# Reshaping an antibody Fv against the chaperone NapD

The starting design is an antibody Fv modelled against the strands of the bacterial chaperone NapD, with the heavy-chain CDR-H3 at the centre and CDR-H1, CDR-H2 and the light-chain CDR-L2 around it. Every structure here is computed, and each gain or loss in binding reflects a prediction model's score for the interface, not a measurement.

NapD: MPIGGFVINIDPTSKEKVLQELEKLEGVEIYGSDSKGNIVAVIDSETSEEMESSVEKISAINGVLTVGLTYLHAEDEVEKI

Starting Fv: VH: QVQLQQSRAELARPGASVKMSCKASGYTFTKIGMQWVKQRPGQALEWIGYIDPRDGSTKNNQKFKDKATLTADKSSSTAYMQLSSLTSDDSAVYYCARDLFGMDYWGQGTTLTVSS VL: DIVLTQSPAILSVTPGDSVSLSCRASQSIGGNLHWYQQRSHESPRLLITYATILMSGIPSRFSGNGSGTDFTLNINSVETEDFGMYFCQQDYSEPLTFGGGTKLEIK

Folding the sequences together gives this model.
């Protein structure tokens, strides 16, 4: 049951819309943001396939530029990236 | 609500050992690593080490490798630190902290006083 | 070990002042710099992650900037609850290290 920490880089003018879309996604929790278009979020999934699906959904949100992994705790290990 | 509840203050004699605890609640204990930090009055915080609660693996500051032993009990959602061969330099407040985007939640601290 | 040098050691201000606290790393750490507040008799509280990202629940008067070796924590219009110690911390490489702190105190 993987958990991942992500920095989501967005168009800063879209921040409210992106935050609203992120709140609709199950297993996604927002932990912080800045004014430069960075959002830190956690994705907690039942499977690796579910996590990949969540990342794809986030990446498809209008205003999201990149989704970067910074922390991954999978079945085998915890790594800081 | 994430909480890390640490064990009560300890008073110990030189040469003894103590084991302090950090009980996690409000999140899945095994999914997020735990840091341990030392604070002596008027001094910078010092990193002691890190434990992955899922498998018990650790990373230790070399300075503390023979001083501190980190363990975790998944069934009680509790991390432990044992300090051995105590000296007066071990008198400090010790914190556990969850490691997600930095140390995002901290315990209240356990004060250790080592006196002859 | 990466040394983090914070300045000034003590910053005396009146509520309402705006201040900047400096943290300098002995080598480049990219953006792997976190800021903490510690009020008297309390545990530390994470304010800023990755140099610039304000944690949820932290007042917007706090902000961070910098990358590489030079980092700044800004507090716009200091409030009475803001007095206390401020620490930077790097997790670019082990061992993890903290700066010596800046004490923010009432003038």
């Amino acid at each position: 049951m993987p958990i991942g920490g992500f920095v989501i880089n967005i168009d800063p003018t879209s921040k409210e819309k992106v935050l609203q879309e992120l709140e609709k996604l199950e297993g996604v929790e927002i932990y912080g943001s800045d004014s430069k278009g960075n959002i830190v979020a956690v994705i907690d999934s039942e499977t690796s396939e579910e996590m990949e699906s969540s990342v794809e959904k986030i990446s498809a949100i209008n205003g999201v530029l990149t989704v970067g992994l910074t922390y991954l705790h999978a079945e085998d290990e915890v790594e800081k990236i | 609500q994430v909480q890390l509840q640490q064990s009560r203050a300890e008073l110990a004699r030189p040469g003894a050992s103590v084991k302090m605890s950090c009980k996690a609640s409000g999140y899945t204990f095994t999914k997020i690593g735990m840091q341990w930090v030392k604070q002596r009055p008027g001094q910078a915080l010092e990193w002691i080490g890190y434990i992955d609660p899922r498998d018990g693996s650790t990373k230790n500051n070399q300075k503390f490798k023979d001083k501190a032993t980190l363990t975790a009990d998944k069934s009680s959602s509790t991390a432990y630190m044992q300090l051995s061969s105590l000296t007066s330099d071990d008198s400090a407040v010790y914190y556990c902290a969850r490691d997600l985007f930095g140390m995002d939640y901290w315990g209240q601290g356990t004060t250790l006083t080592v006196s002859s | 070990d990466i040394v983090l040098t914070q300045s000034p050691a003590i910053l005396s201000v009146t509520p309402g002042d705006s201040v900047s606290l400096s943290c300098r790393a002995s080598q480049s750490i990219g953006g792997n710099l976190h800021w903490y507040q510690q009020r008297s008799h309390e545990s530390p509280r994470l304010l800023i992650t990755y140099a610039t990202i304000l944690m949820s629940g932290i007042p917007s008067r706090f902000s961070g900037n910098g990358s590489g070796t030079d980092f700044t924590l800004n507090i716009n219009s200091v409030e009475t609850e803001d007095f206390g110690m401020y620490f930077c911390q790097q997790d670019y490489s082990e061992p993890l290290t903290f700066g010596g702190g800046t004490k923010l105190e009432i003038k």

Numbering runs sequentially along each chain, without an antibody scheme. Heavy-chain Phe101 lies on a largely nonpolar NapD patch of Gly5, Tyr31, Val40, Ala41 and Val42. Light-chain Leu54 and Ser56 make backbone hydrogen bonds to the NapD strand at Ser33 and Tyr31. Heavy-chain Lys31 forms a salt bridge with NapD Asp44, while heavy-chain Arg54 reaches the loop beginning at NapD His73. Each mutant is compared with the parent sequence, the best design up to that point.

## Heavy-chain Leu100→Pro and Gly102→Pro, light-chain Thr52→Ser

Leu100 rests against NapD Tyr31, Val42 and Tyr71, Gly102 has no stable contact, and Thr52 hydrogen-bonds to NapD Asp34. The mutant is predicted to bind far worse and cannot be placed reliably. Prolines on both sides of heavy-chain Phe101 may distort CDR-H3.

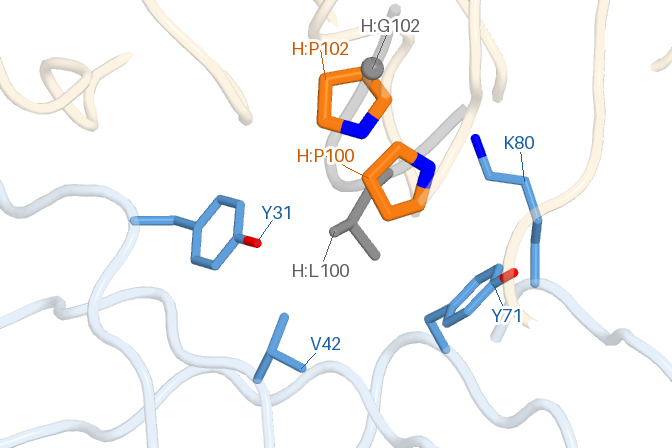
Heavy-chain Leu100→Pro and Gly102→Pro, overlaid on the parent pose near NapD Tyr31, Val42 and Tyr71, with old side chains gray, new ones orange and target residues blue. Each close-up shows one of several predicted models, with close polar atoms joined by dashes; only those that persist from model to model count as bonds in the text.

## Heavy-chain Arg98→Ile, Leu100→Gln and Asp104→Tyr

Arg98 and Asp104 only graze NapD Tyr31, which Leu100 contacts along with Val42 and Tyr71. This mutant is superior by the score and becomes the parent sequence.

Gln100 keeps the Tyr31 contact and hydrogen-bonds to NapD Tyr71, while Ile98 makes no lasting contact. Tyr104 packs against NapD Tyr31, and the unchanged heavy-chain Tyr105 gains a hydrogen bond to it. Target tyrosines offer both a ring and a hydroxyl, so aromatic and polar partners plausibly suit them, though the credit cannot be divided.

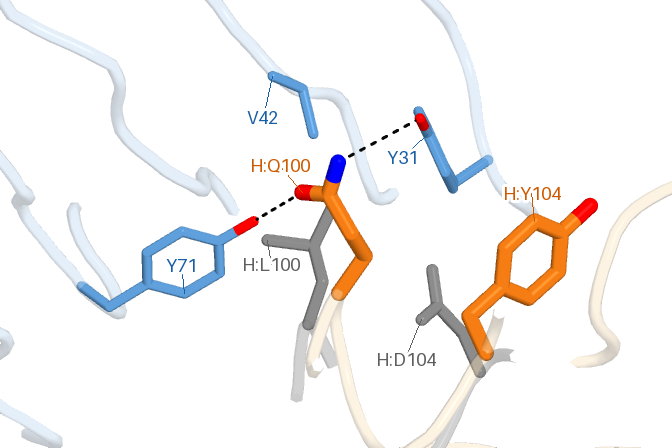
Heavy-chain Leu100→Gln and Asp104→Tyr with NapD Tyr31, Val42 and Tyr71.

## Heavy-chain Lys31→Arg and Asp99→Tyr

Lys31 touches NapD Met1 and Ile3, pairs with Asp44 and bonds through its backbone to His73. Asp99 forms a salt bridge with NapD Lys80. Predicted binding is better, and both changes are carried forward.

Arg31 keeps the packing and salt bridge, and trades the His73 bond for hydrogen bonds to the backbone of NapD Met1, Pro2 and Ser45. Tyr99 gives up Lys80 and bonds to His73 through its backbone. Arginine's several hydrogen-bond donors may help it tie down the target's N-terminus.

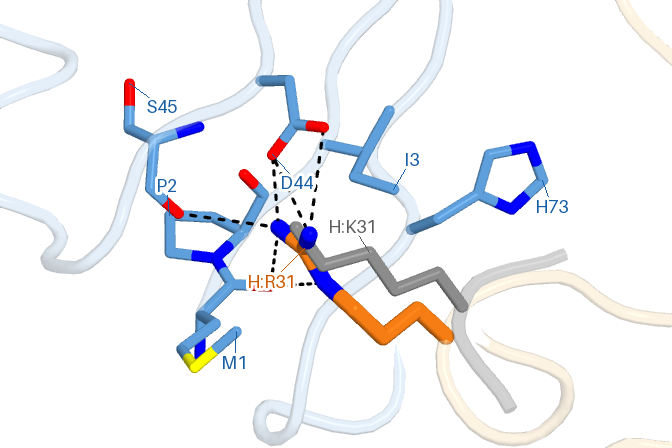
Heavy-chain Lys31→Arg with NapD Met1, Pro2, Ile3, Asp44 and Ser45.

## Light-chain Tyr50→Phe and Thr52→Ser

In the parent sequence, Tyr50 leans on NapD Thr70 and Thr52 bonds to Asp34. By the score, the mutant is far inferior.

Both contacts survive and Phe50 adds NapD Val7, but the pose shifts, rearranging the bonds of heavy-chain Arg31 and taking heavy-chain Phe101 off NapD Ala41. The local contacts do not explain so large a drop.

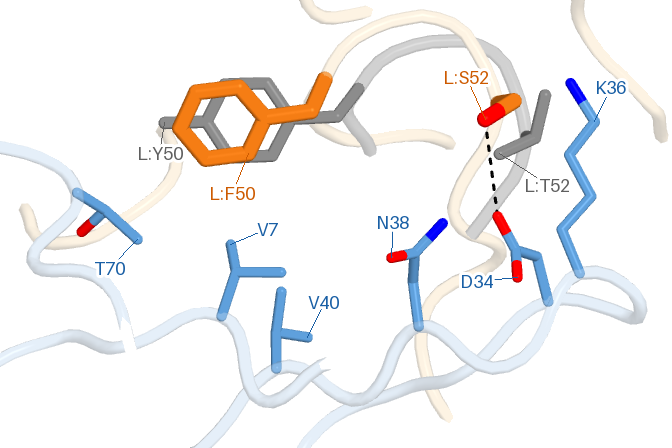
Light-chain Tyr50→Phe and Thr52→Ser with NapD Val7, Asp34 and Thr70.

## Heavy-chain Gly102→Pro, light-chain Tyr50→Phe and Asp91→Ser

Of these residues, only Tyr50 consistently touches NapD, at Thr70. Binding is predicted to be much worse, with no dependable pose. Gly102→Pro has now appeared in two such mutants, suggesting that CDR-H3 needs glycine's backbone freedom, although neither isolates it.

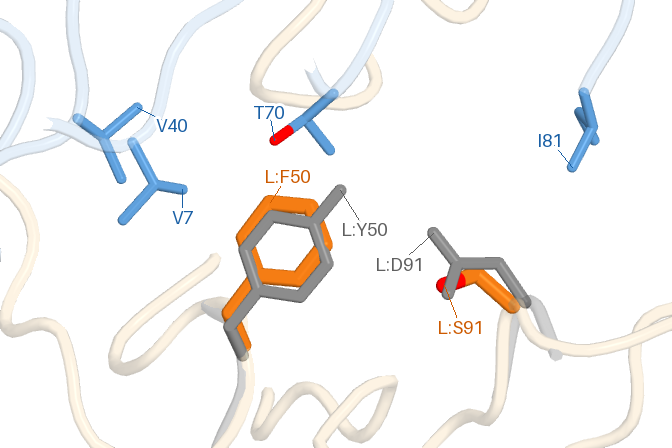
Light-chain Tyr50→Phe and Asp91→Ser with NapD Val7, Val40, Thr70 and Ile81.

## Heavy-chain Tyr50→Asn and Phe101→Ser, light-chain Tyr50→Phe

Heavy-chain Tyr50 has no regular partner, Phe101 covers the central patch and NapD Tyr71, and light-chain Tyr50 meets NapD Thr70. The result is far inferior by the score.

Light-chain Phe50 again adds NapD Val7, but Ser101 only brushes Gly5, Val40 and Tyr71. Losing the large ring from that nonpolar surface is the likeliest cost.

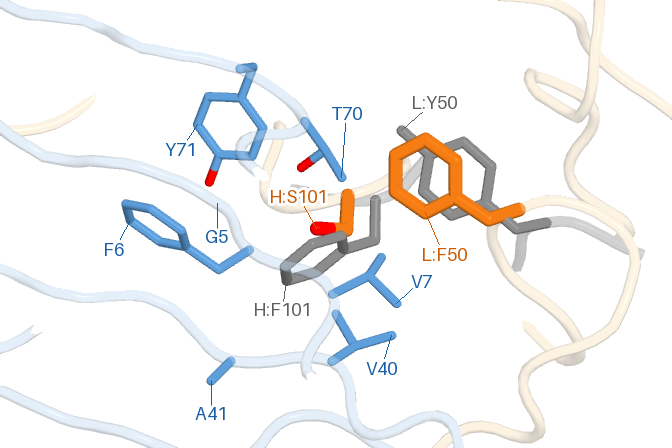
Heavy-chain Phe101→Ser and light-chain Tyr50→Phe with NapD Gly5, Val7, Val40, Thr70 and Tyr71.

## Heavy-chain Ile32→Val and Arg54→Gly, light-chain Ser56→Pro

Ile32 sits against NapD Ile3 and His73, Arg54 engages Ala74, Glu75 and Glu77, and Ser56 bonds to the backbone of Tyr31 and Gly32. The model predicts far worse binding and finds no convincing pose. Glycine removes the charge facing an acidic loop, and proline lacks both serine's hydroxyl and its backbone NH, so either could be responsible.

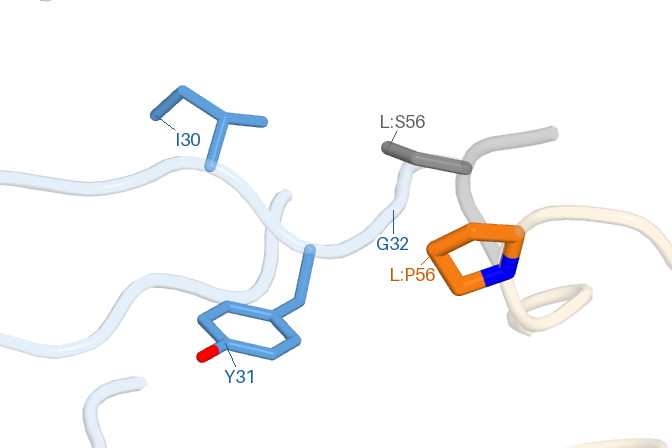
Light-chain Ser56→Pro with NapD Ile30, Tyr31 and Gly32.

## Heavy-chain Arg31→Gly, Arg54→Lys and Phe101→Pro

These residues hold NapD's N-terminus, acidic loop and central patch, respectively. The mutant proves far inferior by the score.

Gly31 and Lys54 hardly reach the target, and Pro101 retains only NapD Tyr31 and Val40. Thinning three contact sites at once probably explains the loss.

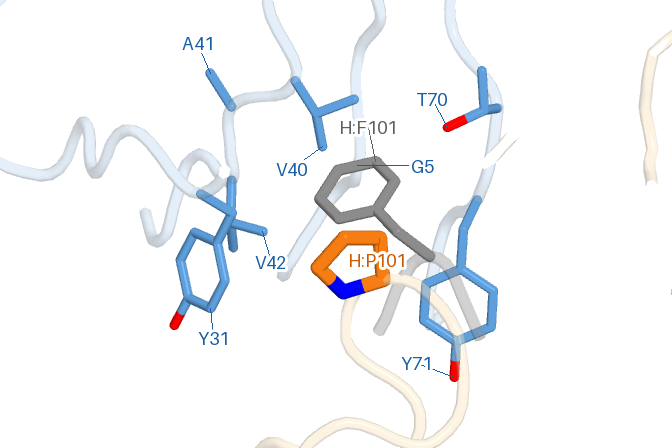
Heavy-chain Phe101→Pro with NapD Gly5, Tyr31, Val40, Val42 and Tyr71.

## Heavy-chain Tyr104→Glu and Tyr105→Asn

Both tyrosines engage NapD Tyr31, the first by packing and the second by a hydrogen bond. Replacing them is predicted to make binding much worse.

Glu104 scarcely meets Tyr31 and Asn105 loses contact, which suggests that aromatic bulk matters in at least one of these positions.

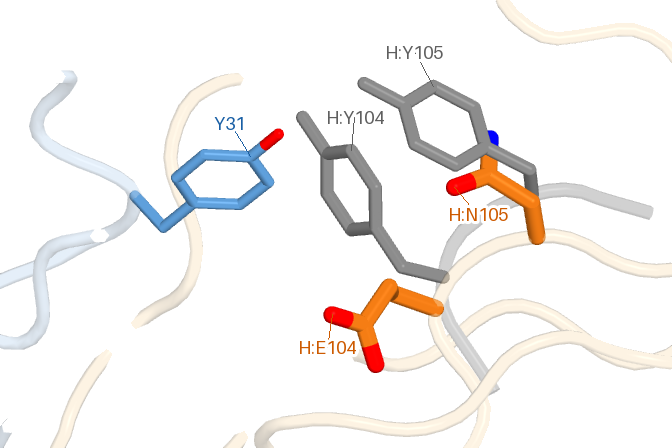
Heavy-chain Tyr104→Glu and Tyr105→Asn with NapD Tyr31.

## Heavy-chain Tyr50→Leu, light-chain Thr49→Asp

Tyr50 has no persistent contact, whereas Thr49, a framework residue, rests on NapD Val40. This pair is far inferior by the score, and its pose is uncertain. Burying a carboxylate against valine would be costly, though the heavy-chain change may also contribute.

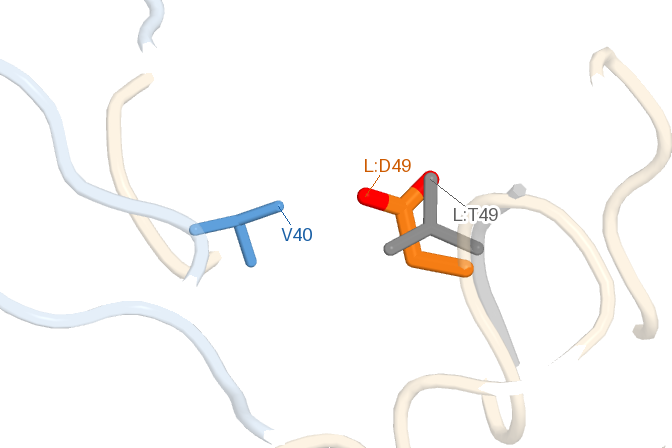
Light-chain Thr49→Asp, overlaid on the parent pose beside NapD Val40.

## Heavy-chain Ile32→Asn, light-chain Ile53→Arg and Leu54→Ala

Ile32 contacts NapD Ile3 and His73. Ile53 nestles among NapD Gly32, Ser33, Asp34, Asn38 and Val40, and Leu54 pairs its backbone with Ser33. Predicted binding is far worse, with no trustworthy placement. A long, charged arginine may not fit the isoleucine's niche, and asparagine is a poor nonpolar partner for NapD Ile3.

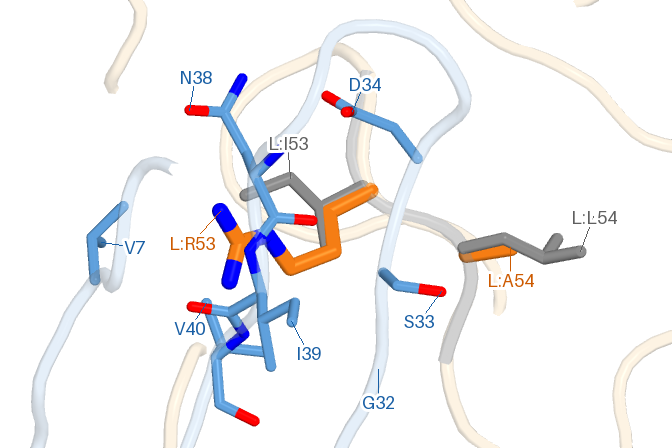
Light-chain Ile53→Arg and Leu54→Ala, overlaid on the parent pose near NapD Gly32, Ser33, Asp34, Asn38 and Val40.

## Heavy-chain Arg31→His and Phe101→Tyr, light-chain Thr52→Glu

Arg31 holds NapD's N-terminus and Asp44, Phe101 fills the central patch, and Thr52 bonds to NapD Asp34. The score marks this mutant as far inferior, and no firm pose emerges. Glu52 could repel Asp34, histidine lacks arginine's reach, and the added hydroxyl may crowd the patch.

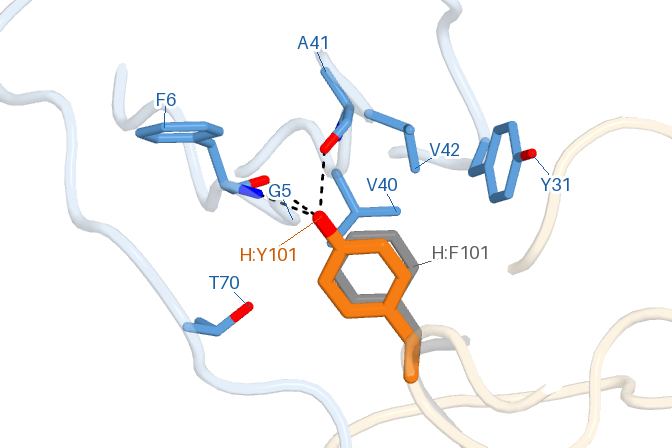
Heavy-chain Phe101→Tyr with NapD Gly5, Phe6, Val40, Val42 and Thr70.

## Heavy-chain Arg31→Pro and Lys59→Ser, light-chain Leu96→Met

Arg31 has its network at NapD's N-terminus, while Lys59 and Leu96 have no stable contacts. The mutant is predicted to bind worse.

Pro31 merely grazes NapD His73, and the other two positions still contribute no contact, so the lost arginine network is the probable cause.

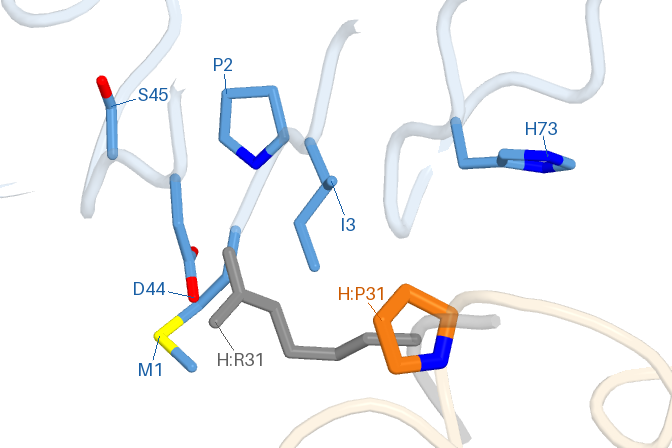
Heavy-chain Arg31→Pro with NapD Met1, Ile3, Asp44, Ser45 and His73.

## Heavy-chain Arg31→Ile, Tyr50→Asp and Asp52→Ile

Here Arg31, with its bonds and salt bridge, is the only residue steadily touching NapD. The combination is inferior by the score.

The pose shifts. Ile31 keeps NapD Met1 and Ile3 and adds Glu75, while Asp50 and Ile52 both reach His73. These gains apparently do not make up for the arginine's polar interactions.

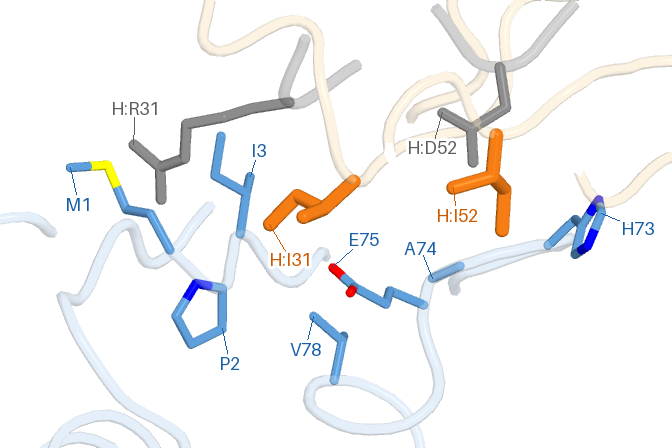
Heavy-chain Arg31→Ile and Asp52→Ile with NapD Met1, Ile3, His73, Ala74 and Glu75.

## Heavy-chain Arg31→Ser and Ile32→Tyr, light-chain Leu54→Tyr

Arg31 and Ile32 share NapD Ile3 among their partners, and Leu54 bonds to the backbone of NapD Ser33. The prediction is for worse binding.

Tyr32 keeps NapD Ile3 and His73 and adds Tyr71, and Tyr54 preserves the backbone bond. Ser31 has only a backbone bond to His73, again pointing to the missing arginine.

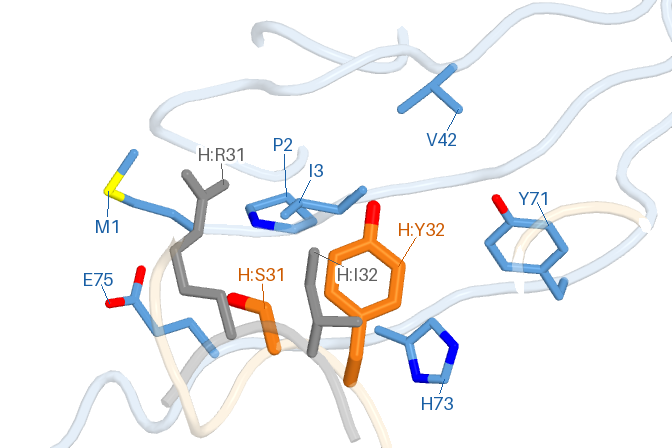
Heavy-chain Arg31→Ser and Ile32→Tyr with NapD Met1, Ile3, Tyr71 and His73.

## Heavy-chain Gln35→Met, Ser57→Ala and Gln100→Met

Gln100 hydrogen-bonds to NapD Tyr71, and the other two make no consistent contact. The mutant is far inferior by the score and lacks a reliable pose. Methionine cannot replace the amide's bonding, but the starting design docks with leucine there, so the contacts alone do not account for this.

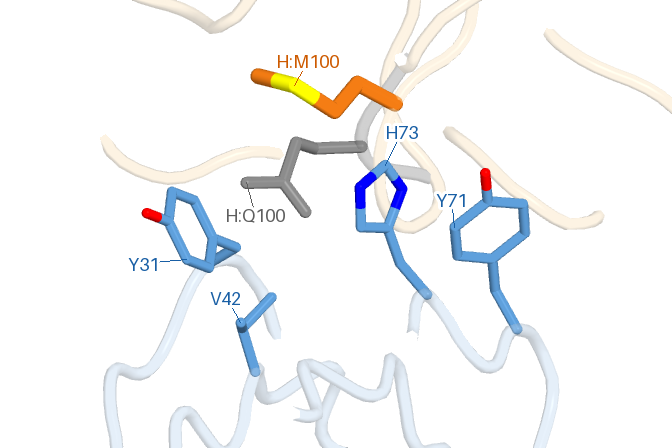
Heavy-chain Gln100→Met with NapD Tyr31, Val42, Tyr71 and His73.

## Heavy-chain Tyr99→Arg, light-chain Tyr50→Phe and Asp91→Pro

Tyr99 bonds through its backbone to NapD His73, Tyr50 touches NapD Thr70, and Asp91 has no steady partner. This mutant is predicted to bind better and becomes the parent sequence.

Arg99 keeps the backbone bond and packs against NapD Tyr71, while Phe50 adds Val7 and Pro91 makes no regular contact. Heavy-chain Gln100 gains NapD Tyr31 and His73, and heavy-chain Phe101 gains a backbone bond to Tyr71, though heavy-chain Tyr105 loses its bond to Tyr31. A better-seated CDR-H3 is the likely benefit. Phe50 also occurs in three much poorer mutants, so it seems tolerated, with no evidence that it drives the gain.

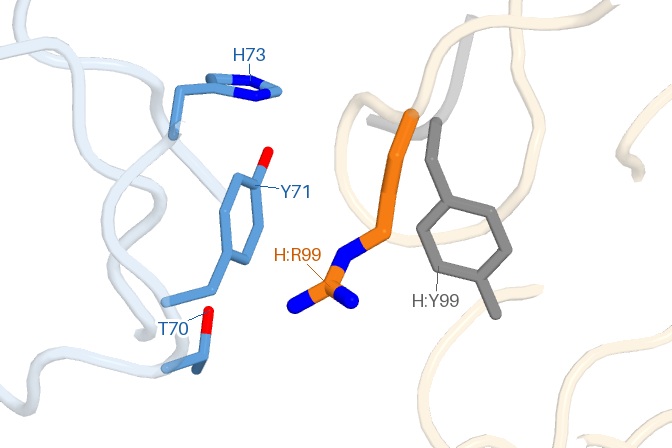
Heavy-chain Tyr99→Arg with NapD Thr70, Tyr71 and His73.

## Heavy-chain Asp52→Arg and Phe101→Tyr, light-chain Phe50→Leu

Asp52 skims NapD Ala74, Phe101 occupies the central patch, and Phe50 lies on NapD Val7 and Thr70. Predicted binding becomes much worse.

Tyr101 gains hydrogen bonds to NapD Thr70 and the Phe6 backbone but loses Tyr31 and Ala41. Leu50 hardly reaches Val7, and Arg52 only brushes NapD Glu77 and Glu79. The new bonds seem not to repay the lost packing.

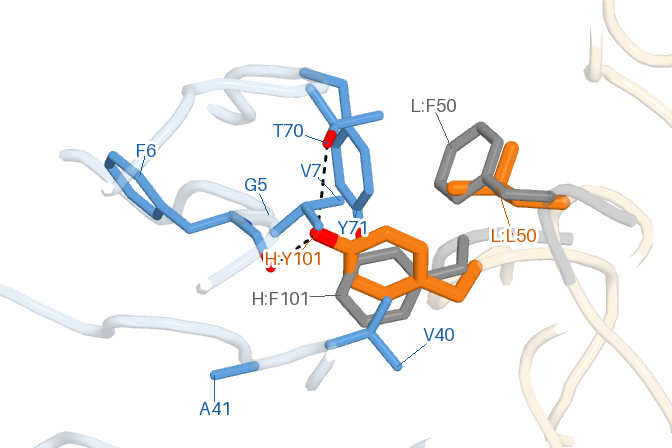
Heavy-chain Phe101→Tyr and light-chain Phe50→Leu with NapD Gly5, Phe6, Val7, Ala41 and Thr70.

## The final design and what NapD asks of a binder

The best design carries heavy-chain Lys31→Arg, Arg98→Ile, Asp99→Arg, Leu100→Gln and Asp104→Tyr, with light-chain Tyr50→Phe and Asp91→Pro. It is predicted to bind far better than the start, through a confidently modelled interface.

Final Fv: VH: QVQLQQSRAELARPGASVKMSCKASGYTFTRIGMQWVKQRPGQALEWIGYIDPRDGSTKNNQKFKDKATLTADKSSSTAYMQLSSLTSDDSAVYYCAIRQFGMYYWGQGTTLTVSS VL: DIVLTQSPAILSVTPGDSVSLSCRASQSIGGNLHWYQQRSHESPRLLITFATILMSGIPSRFSGNGSGTDFTLNINSVETEDFGMYFCQQPYSEPLTFGGGTKLEIK

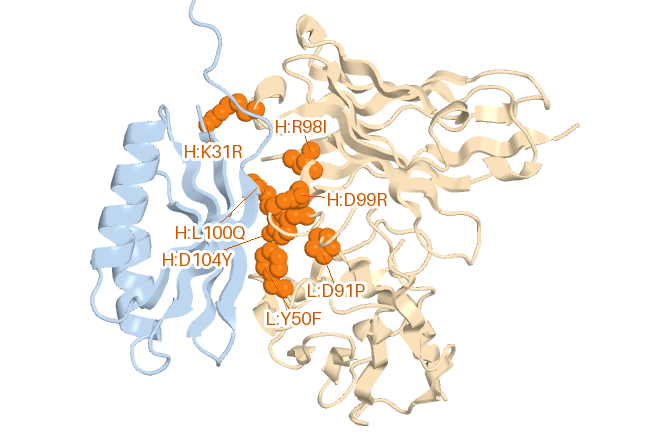
The final complex, with NapD pale blue, the Fv pale orange and side chains that differ from the start as orange spheres.

Every mutant combines changes, so preferences at single positions are inferences. On the heavy chain, the predictions favor Phe101 on NapD's nonpolar patch, with Arg99, Gln100 and Tyr104 supplying packing and hydrogen bonds around NapD Tyr31, Tyr71 and His73. They also favor Arg31 toward NapD's N-terminus and Asp44, a bulky nonpolar residue such as Ile32 against NapD Ile3, and Arg54 facing the acidic loop, where it finally pairs with NapD Asp76.

On the light chain, they favor an aromatic ring at position 50 by NapD Val7 and Thr70, Thr52 beside NapD Asp34, and uncharged Thr49 and Ile53 against NapD Val40. Positions 54 and 56 should keep their backbone bonds to the target strand.

The predictions argue against shrinking heavy-chain Phe101 or adding a hydroxyl to it, replacing heavy-chain Arg31, or stripping the heavy-chain tyrosines beside NapD Tyr31. They likewise disfavor proline at heavy-chain 102 or light-chain 56, and new charges at light-chain 49, 52 or 53.